Scientist: The target is the cobalamin biosynthesis protein CbiX from Nitrospirales: MKALVMIAHGSRREEANAEFIALVGQVKTAVGSKCDFVEHCFLEIASPSLAEAIEHMIENGATYISIFPYFLNSGNHVLRDLPEIADRLTRQYPDCTITLLPYFGTFKGIAELISRHIPGNT

The starting nanobody, numbered sequentially, is: QVQLVESGGGSVQAGGSLRLSCAASGTTSSIRTMGWFRQAPGKEREGVAALIIGSGTTYYADSVKGRFTVSLDNAKNTVYLQMNSLKPEDTALYYCAAVNFIIQGLLGPEYFSYWGQGTQVTVSA

The two are predicted to dock like this:
């Protein structure tokens, strides 16, 4: 079974975490039958962690897990932490295929999306 | 433990070709993504090409697309980089890299766990 886990940094401000969780719910609806599971997680501060989310999905029958990093920028700390965690989880669960997707800030179309929201002259 | 050894580097005139090899040894059954990176003097290491083990999916930097081809010989645990129509701008130290999870896309060097020592490619005008 195929799973998507979306990961954000995590915030002490609970409202920020709730905004992300709501987005994950919208993504779950949008991906439809592409994924059997769509879960959220956080790199730090908030629960669940990436490891906890992946373990939960594996316990529920996931054999293919895509990790989507919900980051706009390639901060060095985040970029090193995420690959290290993915490497560790892959060793721990060798029968599960783990895929690290490009982070959100690299998506084609972000500039166009921003442009569409800029007020025009008229 | 995975060891990566590059070979096939050298000097060539512009328009020429070289084929780089990266032989993997050790616990190679765990490797899911292999890639080629390069670093020119005074520049950051940049991704050149990557290959996903199993599916055979490949990714290329725009600067090399159409000129370079990455391929895998599973029986030999060896990945190749065929470099055609070489330009002086391709002059760099070329590194092989590997990691035990799938990387979709051509991502930075921080995503890779295992590295070779590098092989020099020099392209004269």
């Amino acid at each position: 079974m195929k799973a998507l886990v979306m990961i954000a940094h995590g915030s002490r401000r609970e409202e920020a975490n709730a905004e992300f969780i709501a987005l994950v719910g919208q993504v779950k609806t949008a991906v439809g039958s592409k994924c059997d599971f769509v879960e959220h997680c956080f790199l730090e501060i908030a629960s669940p962690s990436l490891a906890e989310a992946i373990e939960h999905m594996i316990e529920n029958g996931a054999t293919y897990i895509s990790i989507f990093p919900y980051f706009l920028n390639s901060g060095n700390h985040v970029l090193r932490d995420l690959p290290e965690i993915a490497d560790r989880l892959t060793r721990q669960y060798p029968d599960c295929t783990i895929t690290l997707l490009p982070y959100f800030g690299t998506f084609k179309g972000i500039a166009e999306l921003i442009s569409r929201h800029i007020p025009g002259n008229t | 433990q995975v060891q990566l050894v590059e070979s096939g580097g050298g000097s060539v005139q512009a328009g020429g070709s070289l084929r780089l090899s990266c032989a993997a040894s050790g616990t190679t059954s765990s490797i899911r993504t292999m890639g080629w990176f390069r670093q020119a003097p005074g520049k950051e290491r940049e991704g050149v090409a990557a290959l996903i083990i199993g599916s055979g999916t490949t990714y290329y930097a725009d600067s090399v697309k159409g000129r370079f081809t990455v391929s895998l010989d599973n029986a030999k645990n060896t990945v190749y980089l065929q470099m055609n129509s070489l330009k002086p701008e391709d002059t760099a130290l070329y590194y092989c890299a590997a990691v035990n999870f799938i990387i979709q896309g051509l991502l930075g060097p921080e995503y890779f766990s295992y590295w070779g020592q590098g092989t020099q490619v020099t392209v004269s005008a």

All structures and binding effects here are predictions, and no binder has been made or tested.

What does N100R+L106M do in CDR3?

Colleague: It comes out ahead in the prediction and becomes the working design. Binder N100 hydrogen-bonds to target D87 and touches T90; arginine instead lies against target R91, despite their like charges. Binder M106 reaches target P102 and Y103, where leucine had no steady contact. That added nonpolar contact may outweigh the repulsion, but neither substitution is isolated.

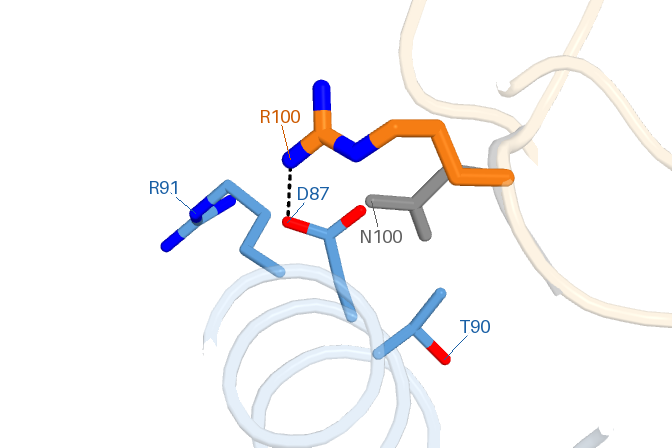
N100R beside target D87, T90 and R91, with the old side chain gray, the new one orange and target residues blue. Dashes in these pictures mark polar contacts in a single prediction; only those that persist from model to model count as bonds in the text.

Scientist: And F101D+I102R?

Colleague: It scores far below the working design, with no reliable placement on the target. Binder F101 covers target P83, A86, D87 and L100, while I102 pairs its backbone with target I98 and L100. Charges probably suit this largely nonpolar patch poorly.

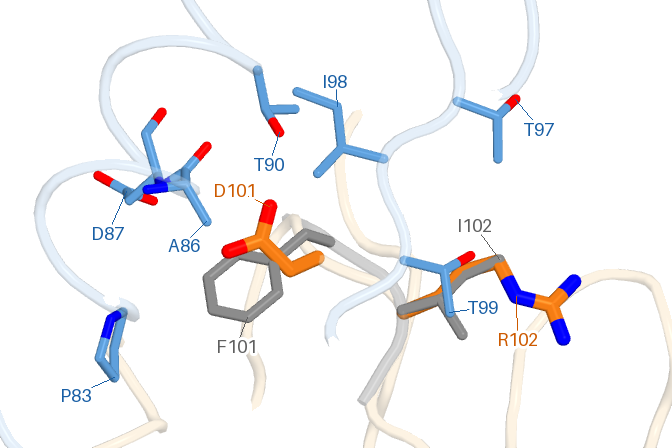
F101D+I102R laid onto the earlier pose, near target P83, A86, D87, T90 and T97 to T99.

Scientist: What about R32K+F101L?

Colleague: This pair is predicted to bind more tightly and is kept. In CDR1, lysine gives up the arginine's hydrogen bond to target T97. Binder L101 retains target A86 and D87, trading P83 and L100 for T90 and I98. Leucine may fit better between helix and strand, though the credit cannot be divided.

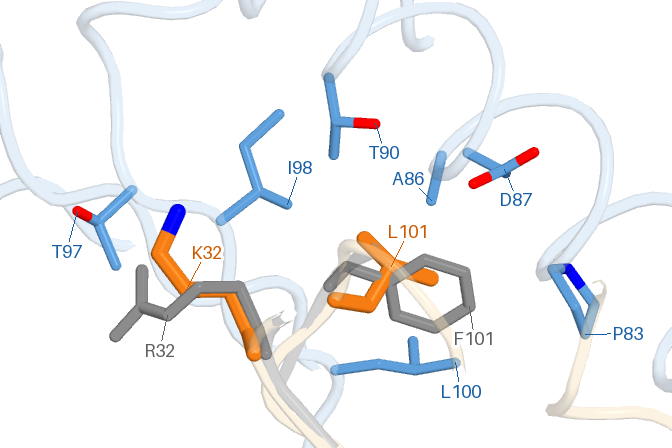
R32K+F101L with target P83, A86, D87, T90, T97, I98 and L100.

Scientist: How does I103L fare?

Colleague: It falls far behind, and the complex becomes uncertain. Binder I103 touches only target L100, which hardly explains so large an effect. Perhaps isoleucine's branching near the backbone helps keep the loop extended.

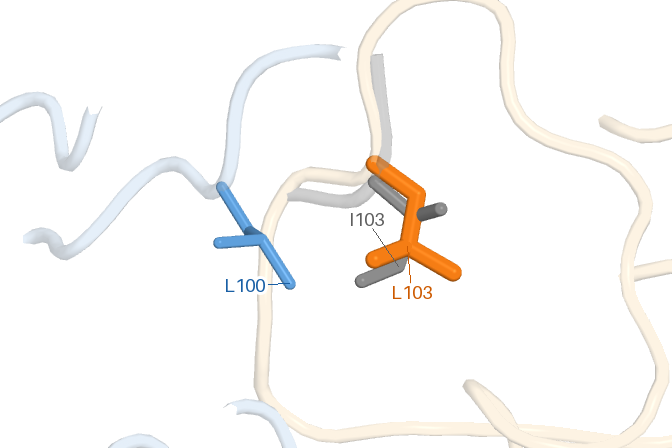
I103L next to target L100.

Scientist: The next step is E110Y.

Colleague: That is predicted to be beneficial and joins the working design. The binder's glutamate touches target L79, whereas tyrosine rests against target R80 and hydrogen-bonds to it. An aromatic ring plausibly offers the long arginine side chain a broad surface.

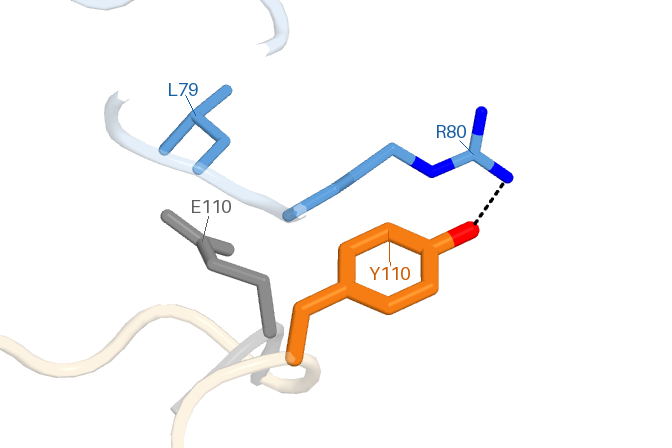
E110Y beside target L79 and R80.

Scientist: And R100S+Y110W?

Colleague: The prediction puts it far behind. Binder S100 hydrogen-bonds to target D87 but loses arginine's reach to T90 and R91. Binder W110 touches target L79 and R80 without tyrosine's hydrogen bond, and binder L101 and Q104 also shed contacts. Either substitution could be responsible.

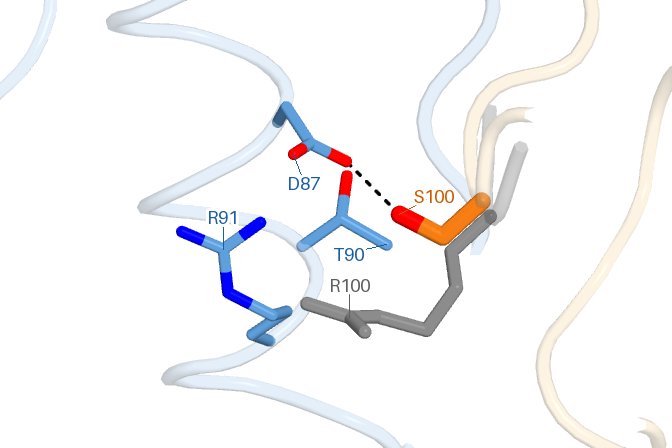
R100S with target D87, T90 and R91.

Scientist: What happens with V99A+Q104M?

Colleague: It scores above the working design and replaces it. Binder V99 only grazes target D87, and alanine has no steady contact. Binder M104 keeps glutamine's backbone hydrogen bond to target L100 and now lies along T99 through P102, a mostly nonpolar stretch that should suit methionine. Binder R100 also gains a salt bridge to target D87, while I103 loses its contact. Either substitution might drive the gain.

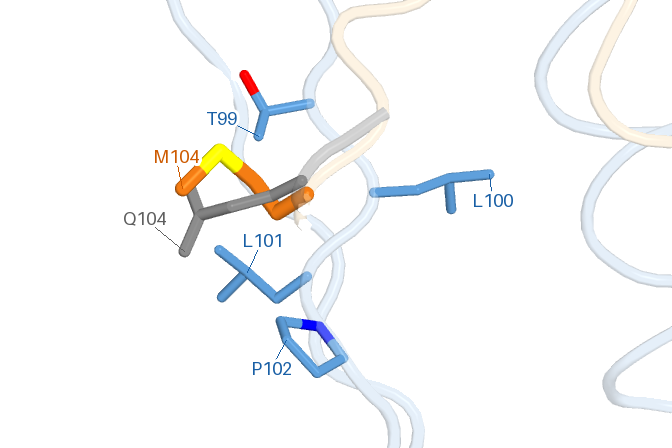
Q104M along target T99, L100, L101 and P102.

Scientist: How about L101V+I102N?

Colleague: Weaker binding is predicted. The shorter valine gains target T99 but lets go of D87, T90 and L100. Asparagine preserves the backbone pairing and hydrogen-bonds to target T99, yet loses T97. The new polar contact apparently cannot make up for the reduced packing.

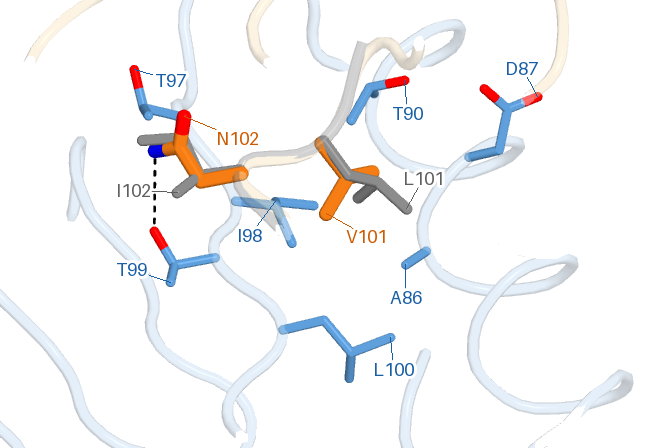
L101V+I102N among target A86, D87, T90 and T97 to L100.

Scientist: And Y110N+Y111V?

Colleague: It is predicted to be strongly deleterious. Binder N110 exchanges the contact with target R80 for a hydrogen bond to L79's backbone. Binder V111 keeps target P83 but loses L100 and tyrosine's hydrogen bond to V78's backbone. Binder M106 comes away too, suggesting that the rings help seat the surrounding loop.

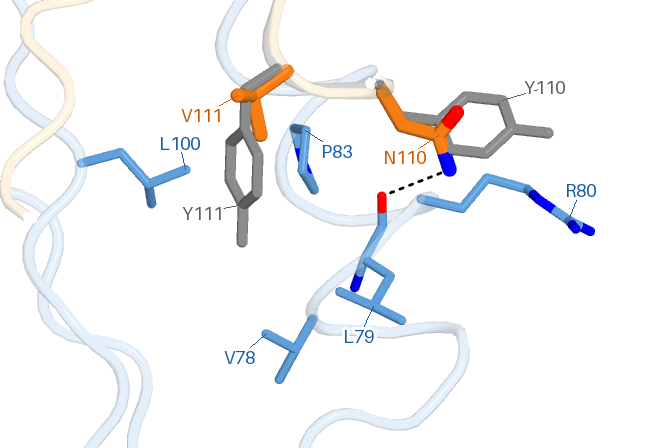
Y110N+Y111V near target V78, L79, R80, P83 and L100.

Scientist: What does I102L+S113L give?

Colleague: A design scoring far below the working one, with no dependable binding position. Binder I102 lies against target T97 and T99, and S113 hydrogen-bonds to target D87. Leucine favors a strand less than isoleucine does and cannot replace serine's hydroxyl, so either loss may matter.

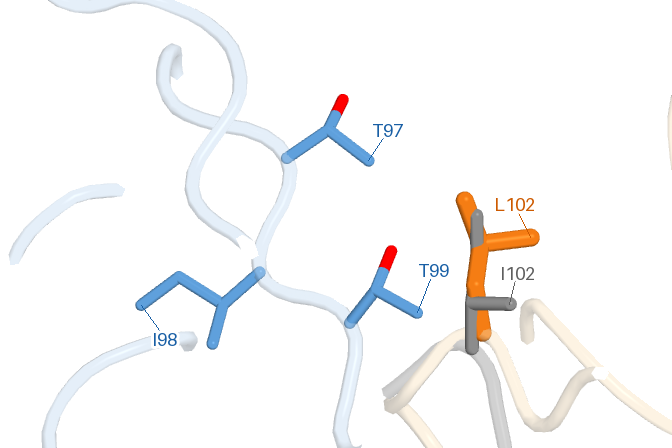
I102L beside target T97, I98 and T99.

Scientist: What about Y110E?

Colleague: It comes out far behind and cannot be placed confidently. The ring against target R80 is gone, and an opposite charge seems no substitute. That agrees with the earlier E110Y result, although the contacts don't explain why earlier designs could dock with glutamate here.

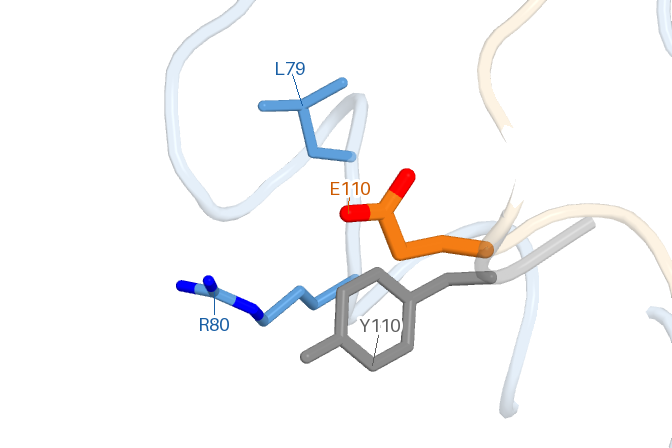
Y110E with target L79 and R80.

Scientist: And R100Y?

Colleague: Much weaker binding is predicted. Tyrosine still touches target R91 and removes the like-charge pairing, but forfeits T90 and the salt bridge to D87. Binder M106 also shifts off target L100 and L101. New hydrogen bonds from binder Y110 and Y114 to target R80 and R91 don't compensate, so arginine's contacts appear worth the repulsion.

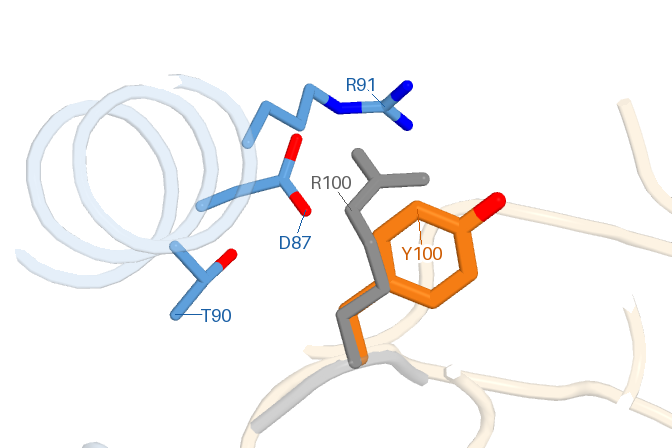
R100Y near target D87, T90 and R91.

Scientist: How does I102D+S113Q do?

Colleague: It is predicted to be highly deleterious, leaving the binder's position unresolved. Aspartate is a poor strand former, which could disturb the pairing with target I98 and L100. Glutamine may be too long to reproduce serine's hydrogen bond to target D87.

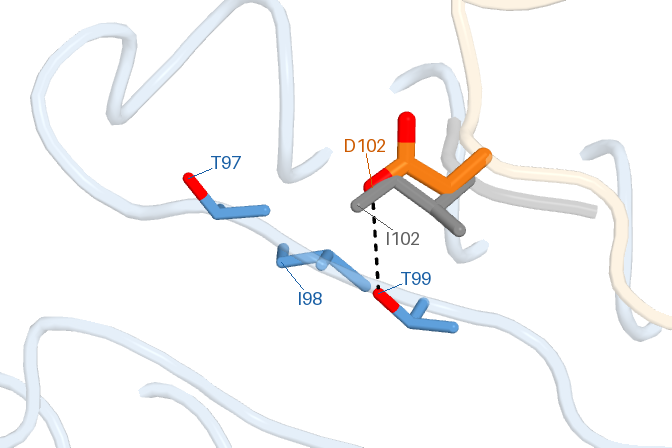
I102D alongside target T97, I98 and T99.

Scientist: And R100N+S113M?

Colleague: That scores below the working design. Binder N100 only brushes target D87, T90 and R91, without the salt bridge. Binder M113 swaps serine's hydrogen bond for packing against target P83 and D87. The aspartate thus loses its polar partners, a likely cost.

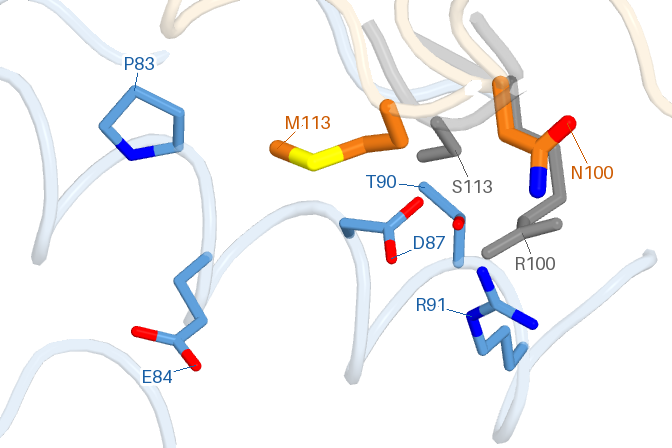
R100N+S113M with target P83, E84, D87, T90 and R91.

Scientist: What comes of M104E+M106Q?

Colleague: It comes out behind in the prediction. Binder E104 holds the backbone hydrogen bond, but its packing shrinks to target T99, and binder Q106 retains only P102. Polar side chains probably cover target L100 and L101 less well than the methionines do.

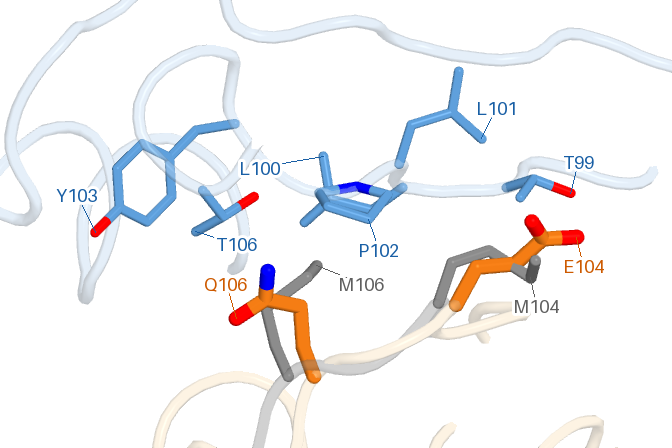
M104E+M106Q near target T99 to Y103 and T106.

Scientist: And I53T, in CDR2?

Colleague: It is predicted to be neutral, so the working design stands. Neither side chain steadily contacts the target. Binder Y110 regains a hydrogen bond to target R80, with no apparent benefit.

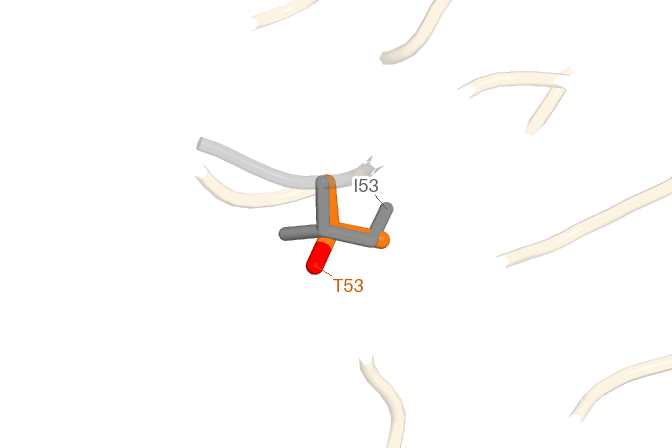
I53T, with no target residue close enough to draw.

Scientist: Which design is best overall?

Colleague: The one carrying R32K+V99A+N100R+F101L+Q104M+L106M+E110Y, which scores far above the start and has a confidently predicted interface: QVQLVESGGGSVQAGGSLRLSCAASGTTSSIKTMGWFRQAPGKEREGVAALIIGSGTTYYADSVKGRFTVSLDNAKNTVYLQMNSLKPEDTALYYCAAARLIIMGMLGPYYFSYWGQGTQVTVSA

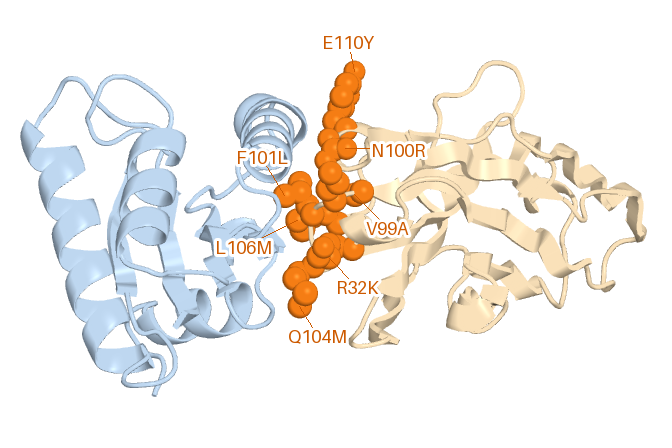
The final complex, with the target pale blue, the binder pale orange and side chains differing from the start as orange spheres.

Scientist: So what does this target want from a binder?

Colleague: The predictions favor a CDR3 that pairs with the target's strand at I98 and L100 and covers the neighboring helix. At the center, they favor nonpolar binder side chains: leucine at 101 between helix and strand, isoleucine at 102 and 103, and methionines at 104 and 106 over target L100 to P102. Around these, binder R100 and S113 give target D87 polar partners, Y110 rests on target R80, and Y111 spans target V78, P83 and L100.

They disfavor charged or polar replacements in that center, losing the tyrosines, and removing D87's partners. Even leucine for isoleucine can be costly. The evidence is most direct for binder R100, I103 and Y110, each changed alone; the other preferences are inferred from paired substitutions.